Engineer: The target is an HPr family phosphocarrier protein: MQTIERELTVLNKFGLHARSAATIVKELNKYKSKVVLKKGDAVVDGKSILDIITLNCPKGSRIVAEITGEDAADAIKALTELFANRFGEE

The starting binder is a 90-residue minibinder: SRLERFIRYFEVAIKLIKAKRKGDEKKVKKLKKKMKNLFKEQLAEYAGYEEFDEEEEEELEETVEVLMGEDLDALEKRLKKLKKELKKLQ

This is the structural model for those sequences.
């Protein structure tokens, strides 16, 4: 079993809102790994739109993704690319 | 408060999913509209704008459809946790 942690920075103009959260969830649902997103003391399910929204991440926010499972390496690569590409947004 | 806003997101989402399961199409339509408005309010908070860049109706609709696939029990558990947190502040 593999656990990978990686810091990600929110780069899109509007931060993690309903659309960007949906983009994250759609991608992560392709993987069996458990995904946890952390900001300070807050810990949320990376496969839930509303959980992601409650993390409260405007542009510039730094969060930690913790991914556990056999496909964790593939999941973190995909998630990293989504953050880097600003979820296809401005 | 921000916590009260998050509680409202979960309450509307739970009602929407329950209405969908019951086949109450009038209530589903009403609650979808309410959910879209809540997502727009989040954008205003993050962007600091009083006016919104209007997203495509289809993009908001697709986001709500993804949300409707979330685990109802998980959403209810999260709502209960948020309400406990709110009571600690009162």
């Amino acid at each position: 079993m593999q656990t990978i942690e990686r810091e990600l920075t929110v780069l899109n103009k509007f931060g993690l809102h309903a659309r960007s959260a949906a983009t994250i969830v759609k991608e992560l649902n392709k993987y069996k790994s458990k995904v946890v997103l952390k900001k300070g003391d807050a810990v949320v399910d990376g496969k839930s739109i509303l959980d992601i929204i409650t993390l409260n991440c405007p542009k510039g926010s730094r969060i930690v993704a913790e991914i556990t499972g056999e496909d964790a390496a593939d999941a973190i690569k995909a998630l990293t690319e989504l953050f880097a590409n600003r979820f296809g947004e401005e | 408060s921000r916590l009260e806003r998050f509680i409202r997101y979960f309450e509307v989402a739970i009602k929407l999913i329950k209405a969908k399961r019951k086949g109450d199409e009038k209530k589903v339509k009403k609650l979808k509209k309410k959910m879209k408005n809540l997502f727009k309010e989040q954008l205003a908070e993050y962007a600091g704008y009083e006016e919104f860049d209007e997203e495509e109706e289809e993009e908001l609709e697709e986001t709500v459809e993804v949300l409707m696939g979330e685990d109802l029990d998980a959403l209810e558990k999260r709502l209960k946790k948020l309400k406990k947190e709110l009571k600690k502040l009162q």

Where do they meet?

Analyst: Every structure and outcome here is a computational prediction, not an assay result. Binder Tyr9, Phe10, Phe39 and Leu67 gather around target Leu50, which forms a hydrophobic helical patch with Ile49 and Ile53. Binder Leu43 covers the target's loop residues Phe14 and His17, while binder Glu59 and Arg78 form salt bridges with target Arg19 and Asp51.

Engineer: Each mutant is made from the best design so far and compared with it. Is Phe10Tyr with Gln42Met beneficial, detrimental or neutral?

Analyst: Neutral, by prediction, so the starting design stays. In binder helix 1, Tyr10 still touches target Leu50 and Thr54 and adds hydrogen bonds to Asp51 and the Leu50 backbone. In helix 2, Met42 meets target His17 and Ile53 as glutamine does. The new bonds may only repay the cost of taking the hydroxyl out of water.

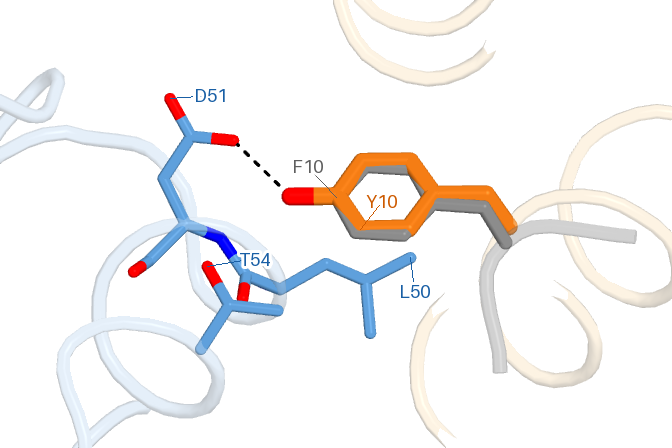
Phe10Tyr beside target Leu50, Asp51 and Thr54, with the old side chain gray, the new one orange and target residues blue. Each close-up shows one of several predicted models, with close polar atoms joined by dashes; the discussion ignores those that don't recur across predictions.

Engineer: Do Tyr49Lys and Glu70Gln improve complementarity?

Analyst: Yes, predicted binding improves, and both loop replacements are kept. Lys49 rests against target Phe14, which tyrosine only grazes. Gln70 trades a hydrogen bond to target Ser48 for one to the Lys47 backbone, keeping the bond to the Ile49 backbone. An amide both donates and accepts hydrogen bonds, which may suit this stretch, though either replacement could be responsible.

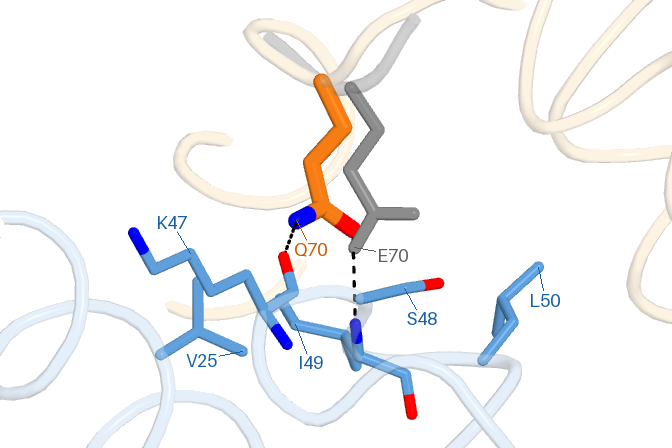
Glu70Gln beside target Lys47, Ser48 and Ile49.

Engineer: Are Gln42Arg and Arg78Phe likely to reinforce the interaction?

Analyst: No, it is predicted to be badly undermined. Arg42 loses glutamine's hydrogen bond to the target's Leu16 backbone. In helix 4, Phe78 touches target Leu50, Asp51 and Thr54, but cannot reproduce arginine's salt bridge to Asp51 or hydrogen bond to Thr54. The binder shifts, and its Tyr9 leaves the hydrophobic patch.

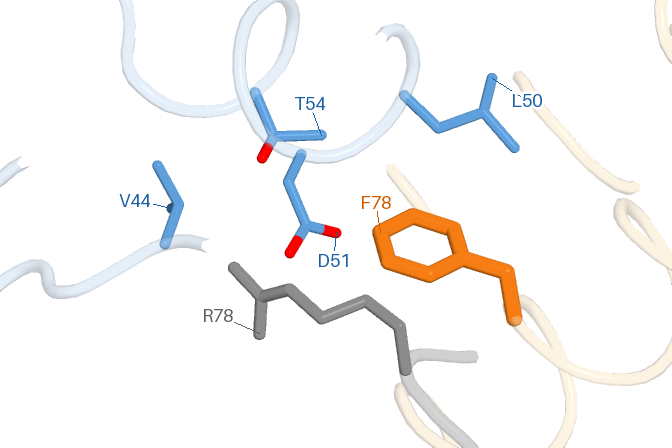
Arg78Phe beside target Leu50, Asp51 and Thr54.

Engineer: Evaluate Gln42Leu with Glu59Tyr: better binder, worse or equivalent?

Analyst: A far worse binder, as modelled. Leucine cannot make the side-chain hydrogen bond from binder Gln42 to the target's Leu16 backbone, and tyrosine removes a helix 3 negative charge near target Arg19. The mutant cannot be placed reliably, so no new contacts explain the loss.

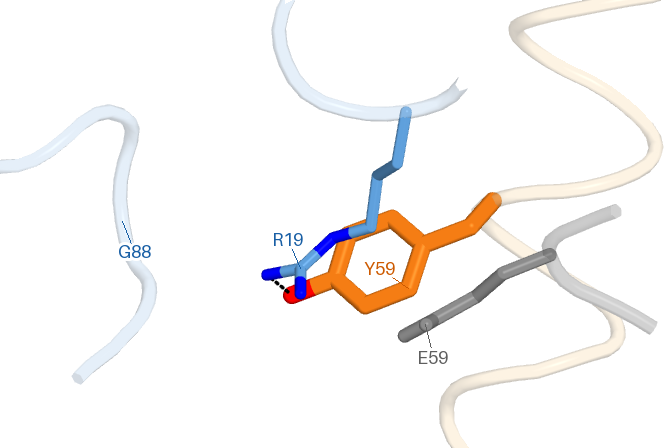
Glu59Tyr with target Arg19 and Gly88.

Engineer: What's the likely effect of Leu67Met with Leu75Ile?

Analyst: A large loss in predicted binding. In helix 3, Met67 contacts target Ile49 instead of Leu50, while binder position 75 still only skims Leu50. The binder shifts, separating its Phe6 from target Thr54 and its Tyr9 from target Leu50. Both replacements are hydrophobic, so shape probably matters here too.

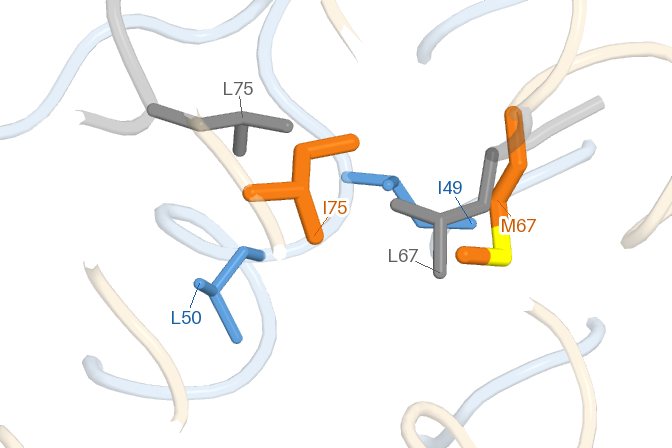
Leu67Met and Leu75Ile beside target Ile49 and Leu50.

Engineer: Choose a label for Phe39Tyr with Val66Tyr: beneficial, detrimental or neutral.

Analyst: Strongly detrimental in the prediction. Phe39, in helix 2, lies against target Ala18, Leu50 and Ile53, whereas Tyr39 has no stable contact. In helix 3, Tyr66 reaches those same residues and gives up valine's contact with target Lys26. The binder docks differently, perhaps because the new ring competes for phenylalanine's place.

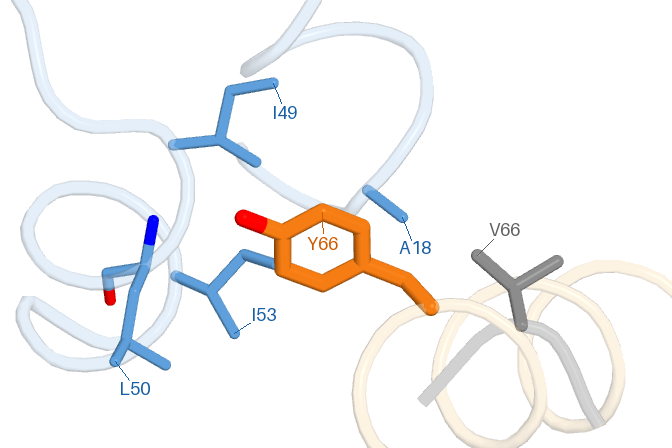
Val66Tyr with target Ala18, Ile49, Leu50 and Ile53, the old binder laid onto the new pose.

Engineer: Do Glu59Lys and Leu67Arg improve the fit?

Analyst: No, computed binding worsens greatly. No trustworthy pose emerges, so the explanation is tentative: lysine brings a like charge near target Arg19, and arginine puts a charge where binder Leu67 covers the target's hydrophobic Leu50.

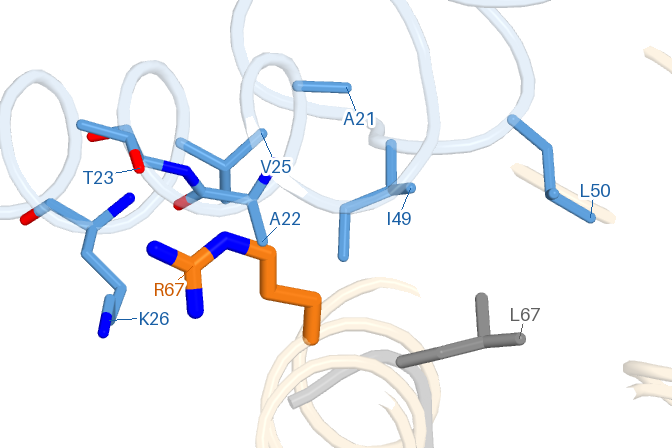
Leu67Arg near target Ala22, Ile49 and Leu50, the mutant laid onto the earlier design's pose.

Engineer: Is the interaction likely to be reinforced by Glu59Gln and Leu75Tyr?

Analyst: Yes, the prediction has it reinforced, and both carry forward. Gln59 settles against target Arg19, which glutamate hardly reaches in the preceding design. In helix 4, Tyr75 turns a glancing contact with target Leu50 into packing plus a backbone hydrogen bond. Binder Leu67 also gains target Ile49. Tyrosine's length and hydroxyl plausibly suit the patch's edge, but the two contributions aren't separated.

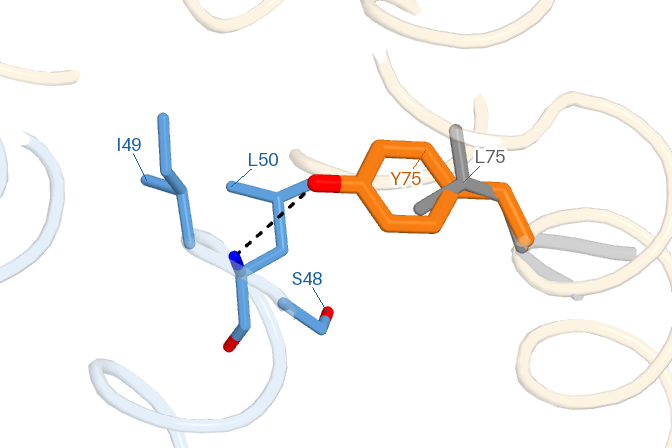
Leu75Tyr beside target Ser48, Ile49 and Leu50.

Engineer: Is the mutant with Phe10Leu and Leu43Ile better, worse or equivalent?

Analyst: Far worse in predicted binding. The smaller Leu10 keeps target Leu50 but loses Thr54. Ile43, in helix 2, touches target Phe14 and His17 just as leucine does. Lost ring area or altered branching may matter, but these modest contact changes don't explain so large a drop.

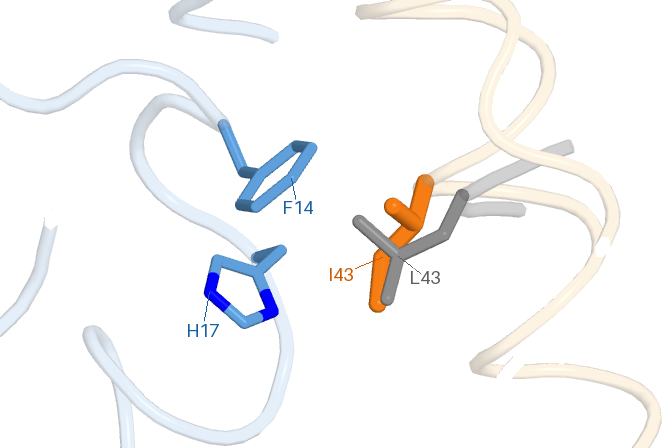
Leu43Ile beside target Phe14 and His17.

Engineer: What should I expect from Leu43Tyr with Tyr75Arg?

Analyst: A large computed loss. Tyr43 keeps both of leucine's partners and adds a hydrogen bond to target His17. Arg75 gains a hydrogen bond to target Ser48 and a salt bridge with Asp51 but abandons Leu50, and binder Leu67 loses target Ile49. Extra polar contacts apparently don't guarantee a gain when hydrophobic coverage shrinks.

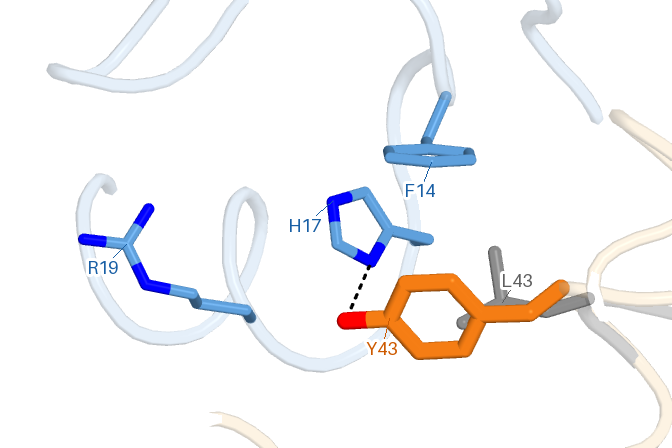
Leu43Tyr beside target Phe14, His17 and Arg19.

Engineer: Which label fits Ala47Ser with Thr63Leu?

Analyst: Detrimental, by a wide predicted margin. Ser47, in helix 2, still touches target Phe14, and Leu63, in helix 3, still touches target Ala18 and Ala22. However, binder Tyr46 leaves target Cys57 and Pro58 for His17, losing a backbone hydrogen bond. Added bulk against two small alanines, or added polarity against a ring, may disturb the neighboring fit.

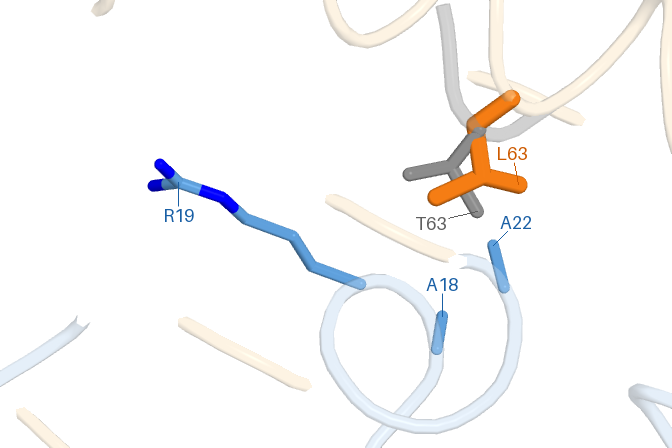
Thr63Leu beside target Ala18, Arg19 and Ala22.

Engineer: Does Tyr9Arg with Tyr75Phe improve complementarity?

Analyst: No, modelled binding worsens. In helix 1, Arg9 only brushes target Leu50 and Ile53, which tyrosine covers. Phe75 stays on target Leu50 but has no hydroxyl to bond with its backbone. Binder Leu67 also loses target Ile49, and binder Arg78 its hydrogen bond to target Thr54. Either replacement could contribute.

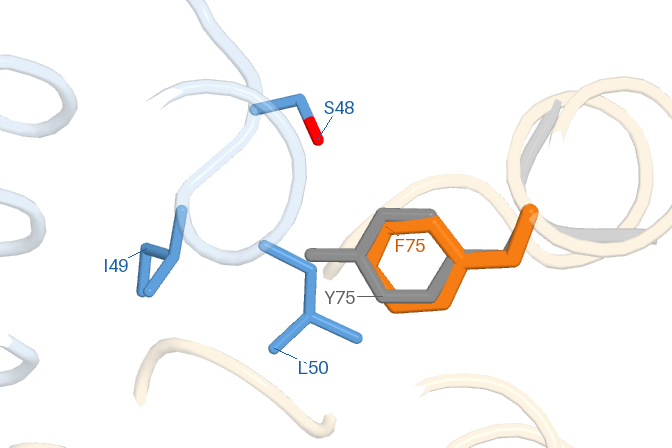
Tyr75Phe beside target Ser48, Ile49 and Leu50.

Engineer: Would Ala13Leu and Leu43Lys reinforce the interaction?

Analyst: No, they are expected to undermine it severely. Leu13, in helix 1, loses alanine's faint contact with target Leu50, and Lys43 holds neither target Phe14 nor His17. The pose shifts, taking binder Tyr9 off target Leu50 and Ile53. Crowding at binder position 13 or charge at 43 could be the cause.

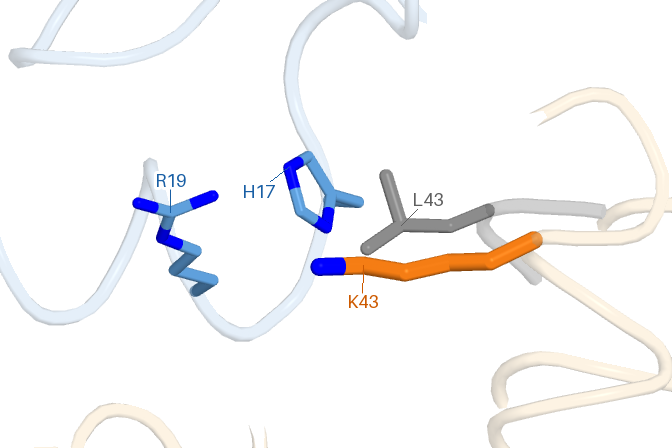
Leu43Lys with target His17 and Arg19, the old binder laid onto the new pose.

Engineer: Evaluate Tyr46Phe with Tyr75Val.

Analyst: A worse binder, by prediction. Phe46, in helix 2, stays against target Cys57 and Pro58 but loses the Asn56 contact and the Cys57 backbone hydrogen bond. Val75 seems too short to reach target Leu50, and binder Leu67 again loses target Ile49.

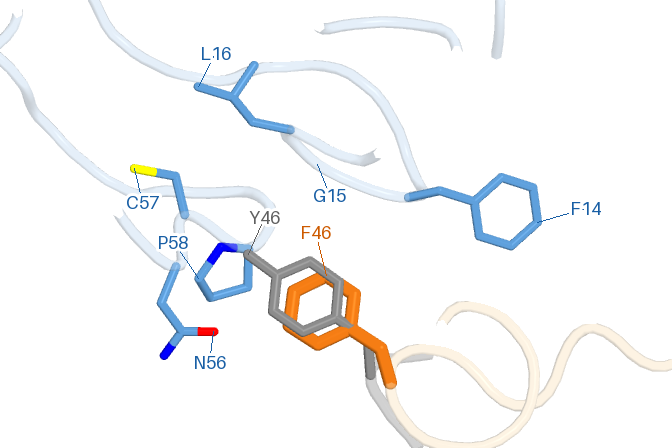
Tyr46Phe beside target Asn56, Cys57 and Pro58.

Engineer: What's the likely effect of Gln42Glu with Lys49Tyr?

Analyst: No real change in predicted binding, so neither is kept. Glu42 replaces glutamine's glancing contacts with packing against target His17 and a hydrogen bond to the Ala18 backbone. Tyr49 touches target Phe14 as lysine does. Binder Gln59 gains a hydrogen bond to target Arg19, but binder Tyr46 loses target Cys57, so gains and losses may cancel.

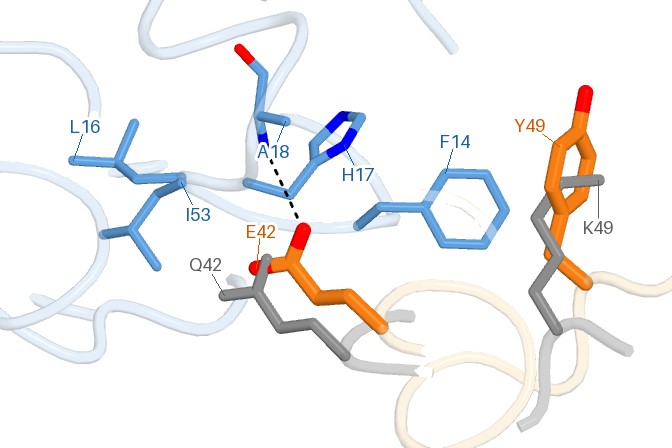
Gln42Glu and Lys49Tyr beside target Phe14, His17 and Ala18.

Engineer: Is Phe6Tyr with Gln42Phe beneficial, detrimental or neutral?

Analyst: Beneficial as computed, making this the best design so far. In helix 1, Tyr6 keeps target Thr54 and adds packing and a backbone hydrogen bond at Ile53. Phe42 merely grazes target His17. Binder Gln59 gains a hydrogen bond to target Arg19, while binder Tyr46 loses target Cys57 and Pro58. The contacts point toward the new hydroxyl, though no mutant isolates it.

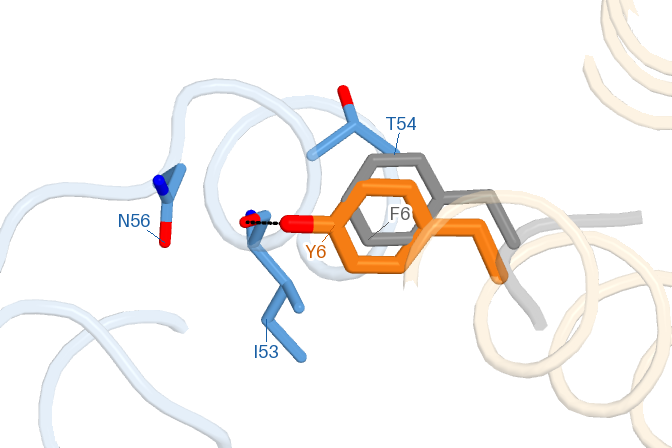
Phe6Tyr beside target Ile53, Thr54 and Asn56.

Engineer: Do Phe39Glu and Phe42Trp improve the interface?

Analyst: No, predicted binding falls sharply. Glu39 gives up target Ala18 and Leu50 for a salt bridge with Arg19, and Trp42 leans more fully on target His17. The binder shifts, and its Tyr9 loses target Leu50 and Ile53. The new contacts probably cannot offset uncovering that patch.

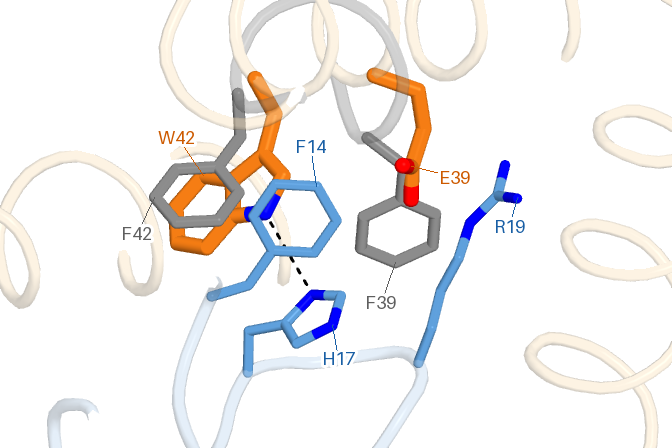
Phe39Glu and Phe42Trp with target Phe14, His17 and Arg19, the old binder laid onto the new pose.

Engineer: Are Phe39Ile and Thr63Tyr likely to reinforce binding?

Analyst: No, it is predicted to weaken greatly. Ile39 keeps no lasting hold on target Ala18 or Leu50. Tyr63 retains target Ala18 but leaves Ala22 for Ile49 and Ile53, while binder Tyr6 loses its packing and hydrogen bond at target Ile53. A ring arriving from helix 3 seems a poor substitute for the one removed from helix 2.

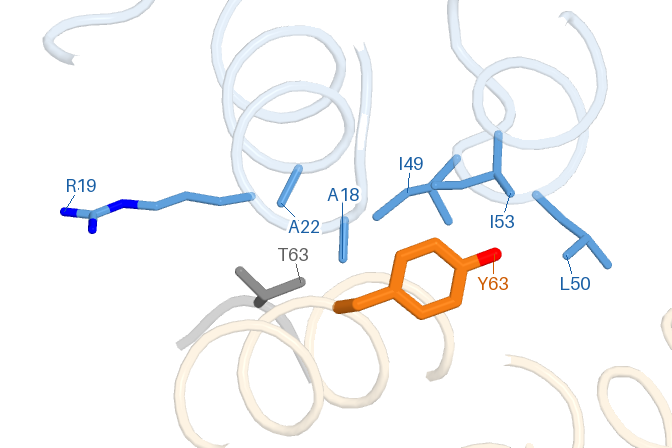
Thr63Tyr beside target Ala18, Ala22, Ile49 and Ile53.

Engineer: Which design is best overall?

Analyst: The one carrying Phe6Tyr, Gln42Phe, Tyr49Lys, Glu59Gln, Glu70Gln and Leu75Tyr. It is predicted to bind far better than the start, with a confidently modelled interface. Its sequence is: SRLERYIRYFEVAIKLIKAKRKGDEKKVKKLKKKMKNLFKEFLAEYAGKEEFDEEEEEQLEETVEVLMGQDLDAYEKRLKKLKKELKKLQ

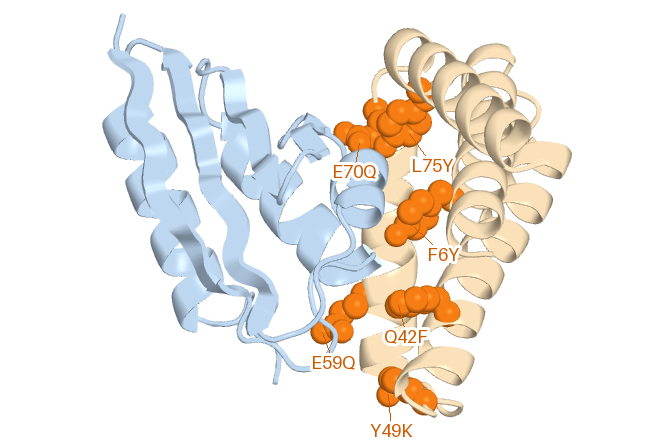
The whole final complex, target pale blue and binder pale orange, with side chains that differ from the start as orange spheres.

Engineer: What does this target want from a binder?

Analyst: The predictions favor hydrophobic coverage of target Ile49, Leu50 and Ile53, supplied by aromatic rings at binder positions 9, 10 and 39 together with Val66 and Leu67. They also favor leucine at binder position 43, against target Phe14 and His17, and compact side chains at binder positions 47 and 63.

Around that core, they favor neutral groups that bond to the target's backbone: binder Tyr6 to target Ile53, binder Tyr75 to target Leu50, and binder Gln70 to target Lys47 and Ile49. Binder Arg78 pairs with target Asp51, and binder Gln59 with target Arg19. Binder positions 42 and 49 appear more tolerant.

Because the replacements come in pairs, these individual preferences are inferences. The predictions argue against adding charge to the core, shrinking its rings, reshaping its leucines, crowding binder positions 63 and 66, or trading coverage of target Leu50 for a salt bridge.